# A nanobody against methylated-DNA--protein-cysteine methyltransferase

The target is methylated-DNA--protein-cysteine methyltransferase from Bacteroidota.

Target sequence: MVITHIETPLGKMRAAATDEGICLFDFEGRRMMDKIMNRLQAHAGEEIEEGEHFHFKTLEKQINEYFNGERKEFDLPLHLIGTAFQKKVWEGLLTIPYGETRSYKQQSIFLGDVKAIRAVAGANGENGIAIIVPCHRVIGENGNLTGYGGGLPKKKWLLEHEAKHSGKGQGLLFN

Starting nanobody, numbered sequentially along the chain: QVQLVESGGGLVQPGRSLRLSCAASGYSFSVHVMAWYRQAPGKQRELVASIFGSGSTNYADSVKGRFTISRDNGKNTVYLQMNSLKPEDTAVYYCNVYGTDYWGQGTQVTVSS

Every structure and every change in binding described here is a computed prediction, and none has been measured.

## CDR3 beside the target's Glu73

Step 1 mutates the binder's Thr100 to Asn, and predicted affinity rises. Thr100 rests against the target's Glu73, whereas Asn100 has no lasting partner, and the binder's Tyr102 also leaves that glutamate. In exchange, the binder's Ser28 gains a hydrogen bond to the target backbone at Leu78, and its Val33 settles against the target's Glu91. Releasing this edge may let the rest of the nanobody seat better. Asn100 enters the running best.

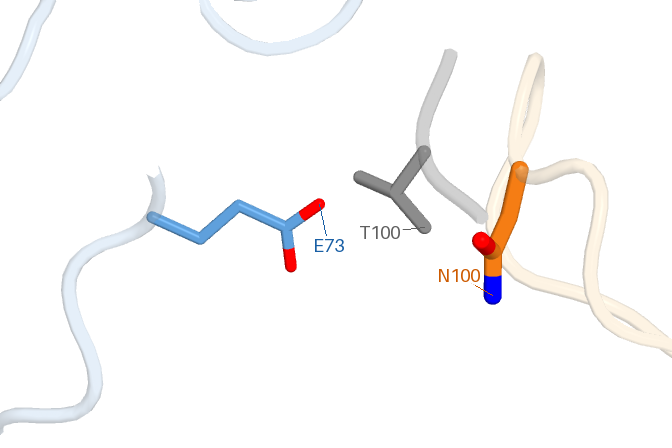
Thr100 to Asn beside the target's Glu73, with the old side chain gray, the new one orange and the target in blue. These views use one predicted model apiece and draw its polar contacts as dashes; the description keeps to bonds found in a majority of the models.

## CDR1 and CDR2 along the target's loop and helices

Step 2 combines Ser28 to Thr, His32 to Arg and Ser56 to Asp. The modelled interface improves, and the nanobody shifts on the target. Ser28's hydrogen bonds to the target backbone at Leu76 and Leu78 give way to glancing contacts from Thr28. Arg32 hydrogen bonds to the backbone of the target's Leu94, where histidine has no stable contact. Asp56 lies against the target's Lys88 as serine does, and its negative charge adds a salt bridge.

Both new interactions are plausible contributors, but this step cannot separate them. All three mutations are carried forward.

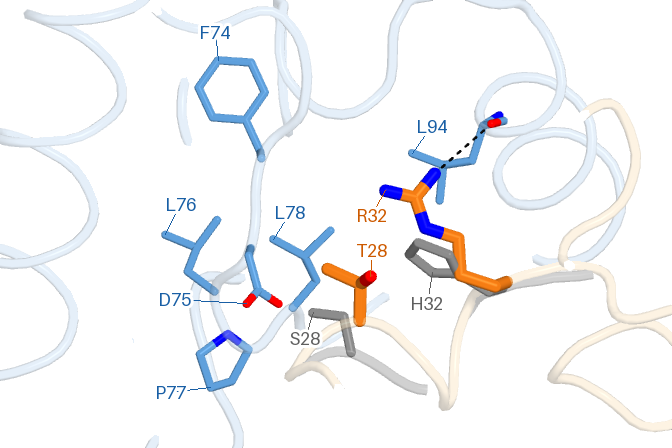
Ser28 to Thr and His32 to Arg, with the target's Phe74 through Leu78 and Leu94.

In step 3, Gly53 goes to Ser, Ser54 to Gln and Asp56 to Lys. The variant is expected to be a far weaker binder, and it cannot be placed reliably on the target. In the running best, the backbones of Gly53 and Ser54 and the serine's hydroxyl all hydrogen bond to the target's Glu91. Larger side chains may disturb that arrangement, while Lys56 would put a positive charge beside the target's Lys88. None of the mutations is kept.

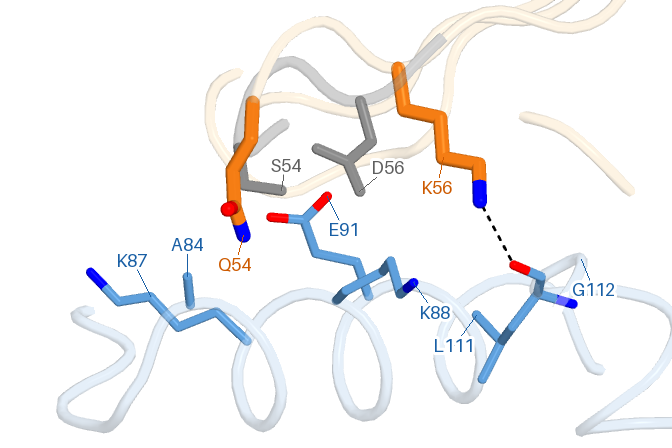
Ser54 to Gln and Asp56 to Lys near the target's Lys87, Lys88, Glu91 and Leu111.

Step 4 tries Tyr27 to His, Arg32 to Val and Phe52 to Asp. Predicted affinity falls sharply, and no dependable binding geometry emerges. The old contacts suggest why. Tyr27 lies along the target loop from Asp75 to Pro77, and valine cannot supply Arg32's side-chain hydrogen bond. Phe52 sits among the target's Lys88, Glu91, Phe110 and Leu111, where aspartate would bring a negative charge close to both a glutamate and nonpolar side chains. The running best stands.

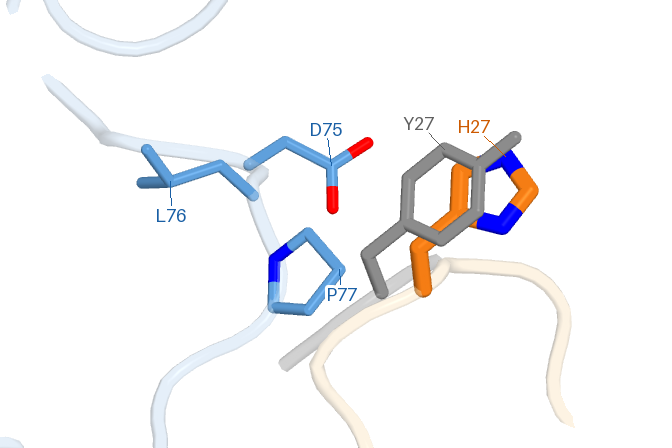
Tyr27 to His by the target's Asp75, Leu76 and Pro77, with the variant overlaid on the earlier pose.

Step 5 brings Thr28 to Ile, Ser54 to Gly and Asp56 to Phe, a set computed to be unfavorable. Ile28 finds no steady partner, and Gly54 only brushes the target's Glu91, without serine's hydrogen bonds. Phe56 leans on the target's Lys88 and Leu111 but cannot form a salt bridge. The nanobody also moves, and its Arg32 loses the bond to the target backbone. The added nonpolar contact apparently does not repay these polar losses, and the set is dropped.

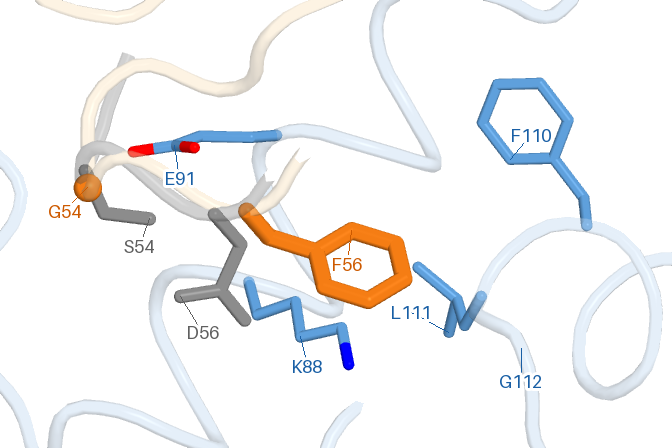
Asp56 to Phe and Ser54 to Gly with the target's Lys88, Glu91, Phe110 and Leu111.

With Tyr27 to Ser, Phe52 to Tyr and Gly53 to Asp in step 6, the modelled interface deteriorates severely. The new contacts are too uncertain to read, though each mutation has a possible cost. Serine offers the target loop less surface, tyrosine adds a hydroxyl to a partly nonpolar site, and aspartate brings a like charge toward the target's Glu91. Which matters most is unresolved, and the running best is unchanged.

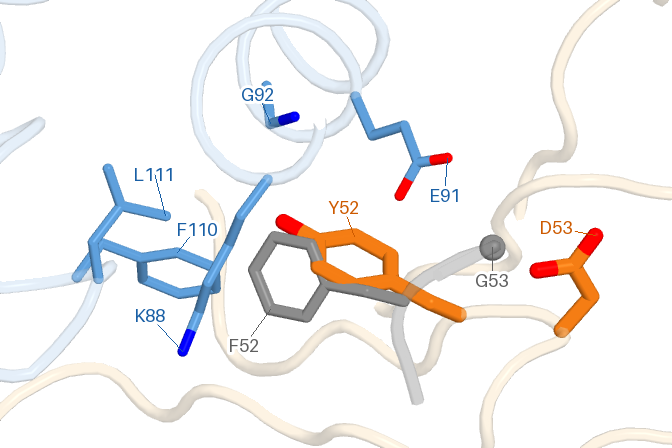
Phe52 to Tyr and Gly53 to Asp among the target's Lys88, Glu91, Gly92, Phe110 and Leu111.

## CDR1 near the target's Asp75 and Leu94

Step 7 changes only Tyr27 to Lys, and predicted affinity stays about level. Like tyrosine, lysine lies along the target's Asp75, Leu76 and Pro77 and hydrogen bonds to Asp75 through its own backbone. A backbone bond needs no particular side chain, and lysine's long carbon chain seems able to stand in for the ring. With no clear gain, the running best keeps Tyr27.

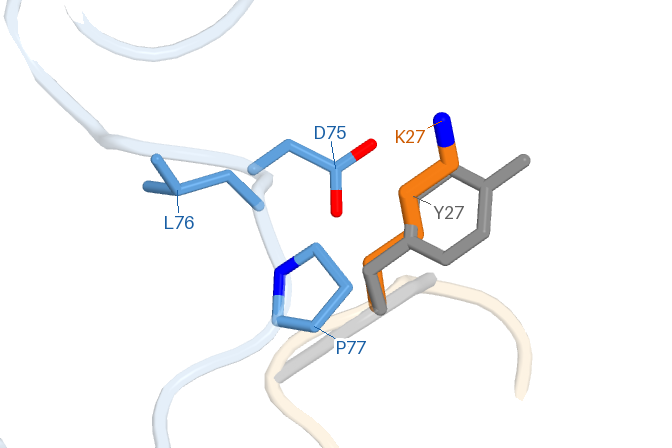
Tyr27 to Lys against the target's Asp75, Leu76 and Pro77.

Step 8 returns Arg32 to His, and the result is expected to be a weaker binder. The hydrogen bond to the backbone of the target's Leu94 disappears, the nanobody shifts, and its Tyr27 loses the backbone bond to the target's Asp75. This reversal isolates one mutation from step 2 and shows that arginine contributes in its own right, probably because it is long enough to reach a backbone carbonyl. Arg32 stays.

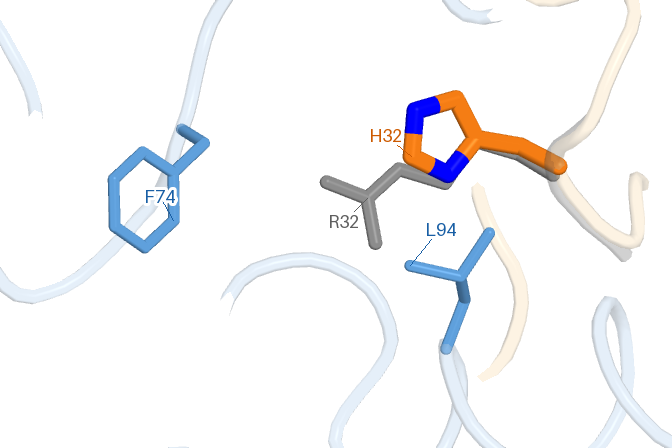
Arg32 to His near the target's Phe74 and Leu94.

## The target's surface around Glu91, Leu94 and Phe110

Step 9 takes Thr28 to Ala, Phe52 to Leu and Ser54 to Asp. Together they are computed to be highly unfavorable, with no well-defined complex. Thr28 has little contact to lose, so suspicion falls on the other positions. Leucine is nonpolar but lacks the broad face of a phenyl ring, and Asp54 would replace a hydrogen bond donor with a negative charge beside the target's Glu91. The variant is set aside.

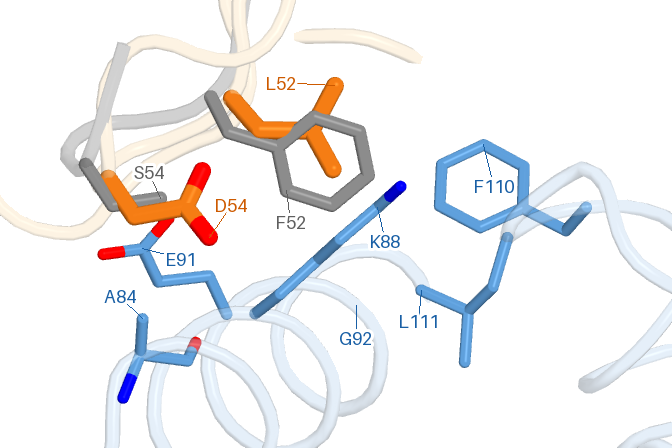
Phe52 to Leu and Ser54 to Asp, superimposed on the earlier pose, with the target's Lys88, Glu91, Phe110 and Leu111.

Step 10 mutates Phe52 to Lys alone, and predicted affinity falls steeply. This one change leaves the nanobody without a trustworthy placement. Lysine might in principle pair with the target's Glu91, but it would also approach the target's Lys88 and give up the ring's packing against Phe110 and Leu111. The site appears to need a bulky nonpolar group, and the running best retains Phe52.

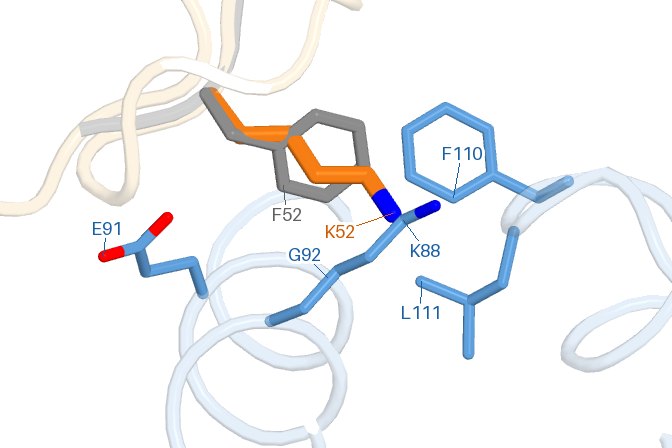
Phe52 to Lys, overlaid on the earlier pose, amid the target's Lys88, Glu91, Phe110 and Leu111.

In step 11, Val31 goes to Arg, and the modelled interface deteriorates greatly. Valine nestles against the target's Leu80 and Leu94. Arginine keeps the Leu80 contact and forms salt bridges with the target's Glu20 and Glu91, but it leaves Leu94. Elsewhere in the binder, Arg32 gains a hydrogen bond to the target backbone at Phe74, while Tyr27 loses its bond to the target's Asp75.

New salt bridges evidently do not guarantee a gain. A compact nonpolar side chain probably suits these leucines better than a long charged one, and Val31 remains.

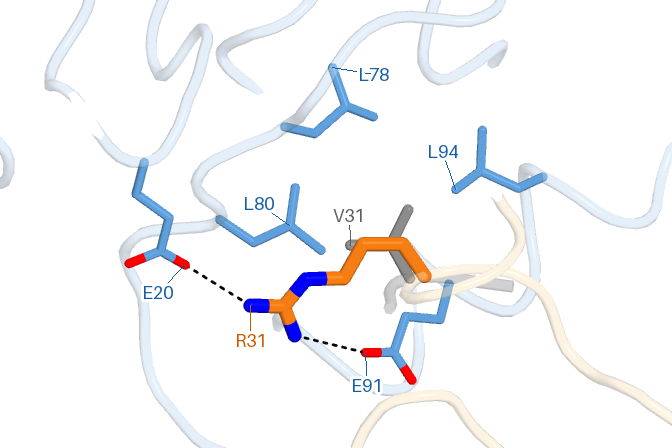
Val31 to Arg with the target's Glu20, Leu78, Leu80, Glu91 and Leu94.

Step 12 changes Tyr98 to Ser in CDR3, giving what is expected to be a much weaker binder. Tyrosine spans the target's Thr95 and Phe110, but serine reaches only Thr95. The nanobody repositions, and its Tyr27 comes away from the target's Pro77. The likely lesson is that position 98 needs enough length to meet Phe110 on the target. The mutation is not adopted.

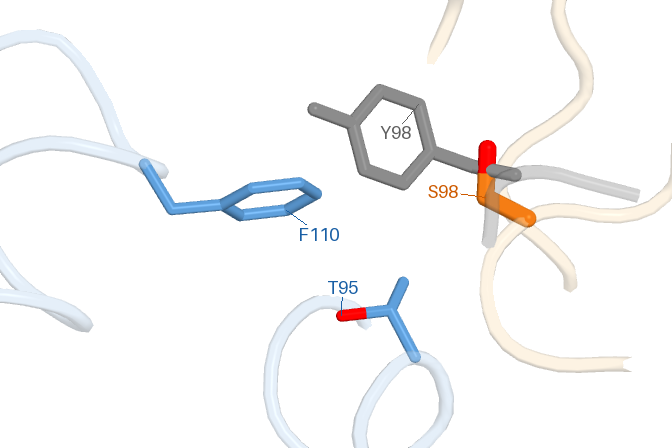
Tyr98 to Ser beside the target's Thr95 and Phe110.

Step 13 joins Arg32 to Glu, Phe52 to Leu and Ser54 to Asn. Predicted affinity falls a long way, and the bound arrangement becomes uncertain. Glutamate cannot donate arginine's hydrogen bond to the target backbone, leucine again removes the ring, and asparagine may not reproduce serine's fit to the target's Glu91. Because Leu52 appears here and in step 9 alongside other mutations, its own cost is unknown. The running best carries on as before.

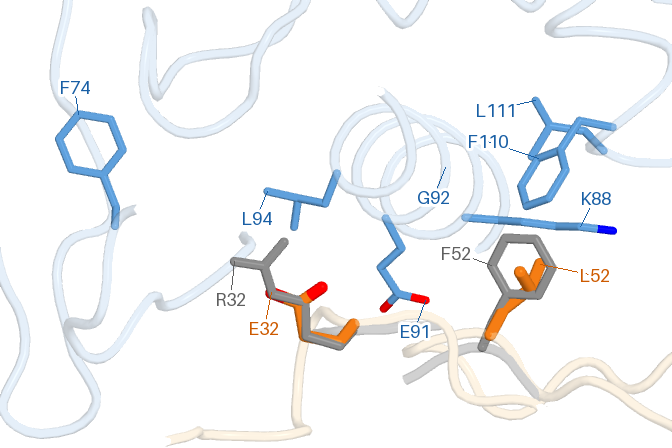
Phe52 to Leu and Arg32 to Glu, placed on the earlier pose, with the target's Phe74, Glu91, Leu94 and Phe110.

Step 14 introduces Thr28 to Asn, Phe52 to Lys and Ser54 to Phe, and is computed to be strongly unfavorable. No convincing complex forms in the model. Lys52 has this effect by itself in step 10, so little can be learned about its companions, although Phe54 necessarily lacks the hydroxyl that bonds to the target's Glu91. All three are discarded.

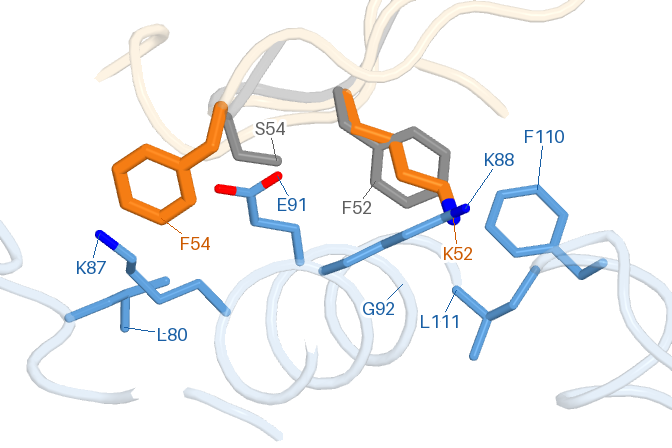
Phe52 to Lys and Ser54 to Phe, superimposed on the earlier pose, near the target's Leu80, Lys88, Glu91 and Phe110.

## CDR3 at the target's Thr95

Step 15 mutates Tyr98 to Lys, and the variant is expected to be a stronger binder. Lysine touches the target's Thr95 and Phe110 just as tyrosine does, so the contacts alone do not explain the gain. Read together with the serine in step 12, the result suggests that reach matters here more than an aromatic ring: lysine's methylene groups can provide packing surface that serine lacks. Lys98 joins the running best.

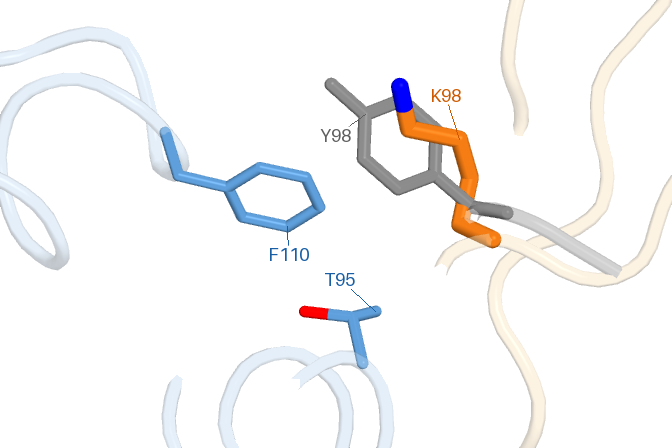
Tyr98 to Lys beside the target's Thr95 and Phe110.

Step 16 combines Gly53 to Asn, Lys98 to Ala and Gly99 to Arg. The modelled interface deteriorates drastically, leaving no reliable contacts to inspect. Alanine is probably too short to reach the target's Phe110. The other mutations add bulk where the binder has none, at Gly53 beside the target's Glu91 and at Gly99, which skims the target's Thr95 and Pro97. Any of these could be responsible, and none is carried forward.

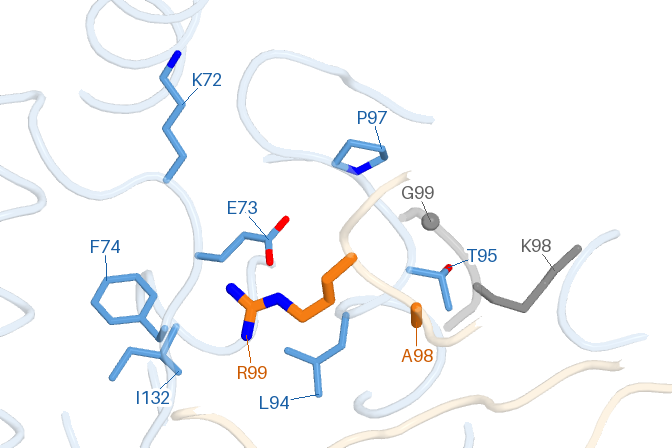
Gly99 to Arg and Lys98 to Ala, overlaid on the earlier pose, with target residues including Glu73, Phe74, Thr95 and Pro97.

## Binder glycines facing the target's Asp75 and Glu91

In step 17, Gly26 goes to Asn, which is computed to be roughly neutral. Either residue only grazes the target's Asp75. The binder's Thr28 picks up a contact with the target's Leu78, without a clear benefit overall. Position 26 seems to lie at the rim, where asparagine fits but adds little, and the running best keeps glycine.

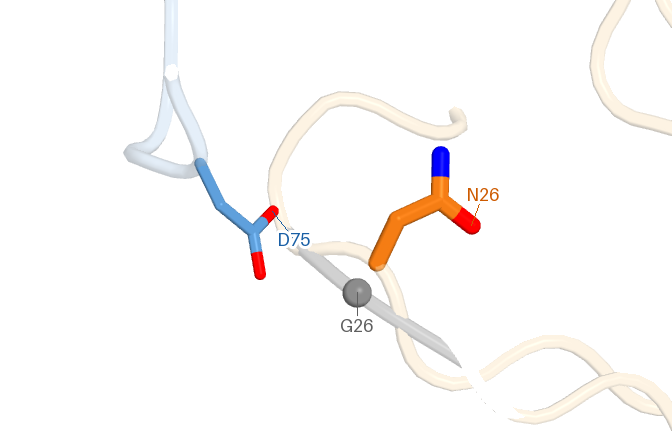
Gly26 to Asn next to the target's Asp75.

Step 18 changes Gly53 to His, and predicted affinity falls sharply. The backbone hydrogen bond to the target's Glu91 survives, but contacts change further away. In CDR1, Tyr27 loses its bond to the target's Asp75, and both Val31's packing and Arg32's hydrogen bond at the target's Leu94 are lost. In CDR3, Asn100 and Asp101 gain contacts with the target's Glu73. The added ring may be accommodated only at the expense of CDR1's fit, so Gly53 is retained.

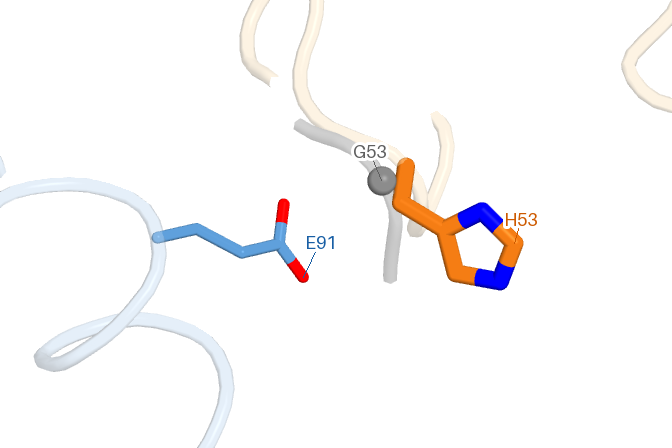
Gly53 to His next to the target's Glu91.

## The whole interface

The best design overall is the running best from step 15, which carries Ser28 to Thr, His32 to Arg, Ser56 to Asp, Tyr98 to Lys and Thr100 to Asn. It is expected to be a far stronger binder than the starting nanobody, and its interface is predicted with confidence.

Final sequence: QVQLVESGGGLVQPGRSLRLSCAASGYTFSVRVMAWYRQAPGKQRELVASIFGSGDTNYADSVKGRFTISRDNGKNTVYLQMNSLKPEDTAVYYCNVKGNDYWGQGTQVTVSS

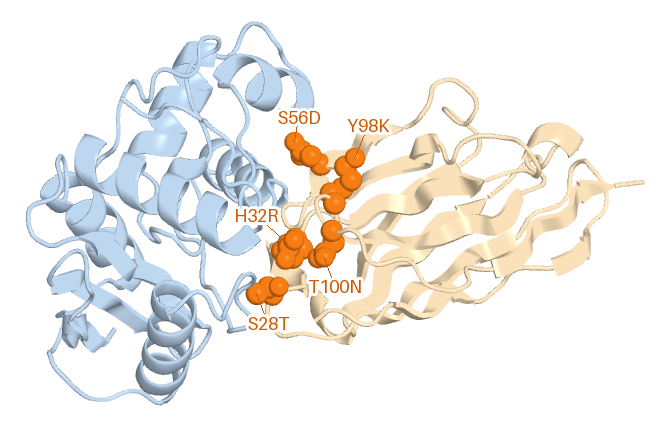
The whole final complex, with the target pale blue, the binder pale orange and the side chains that differ from the start as orange spheres.

In CDR2, the predictions favor a phenyl ring at position 52, set among the target's Lys88, Glu91, Phe110 and Leu111. Beside it they favor small residues, Gly53 and Ser54, that hydrogen bond to the target's Glu91, and an acidic Asp56 that pairs with its Lys88. The evidence for positions 54 and 56 is less direct, since neither is mutated alone.

In CDR1, they favor a compact nonpolar Val31 against the target's Leu78, Leu80 and Leu94, and a long hydrogen bond donor, Arg32, reaching the target backbone at Leu94. The binder's Val33 adds packing against the target's Glu91 and Thr95, though no alternative is tested. Position 27 accepts tyrosine or lysine along the target loop. In CDR3, position 98 does best with a long side chain spanning the target's Thr95 and Phe110, with lysine ahead of tyrosine, while contact with the target's Glu73 appears dispensable.

The predictions argue against a long positive side chain at binder position 31 or 52, bulk at 53, and shortening at 32 or 98. They also caution against judging a mutation by the contacts it adds, because a new salt bridge or hydrogen bond can come with losses elsewhere in the interface.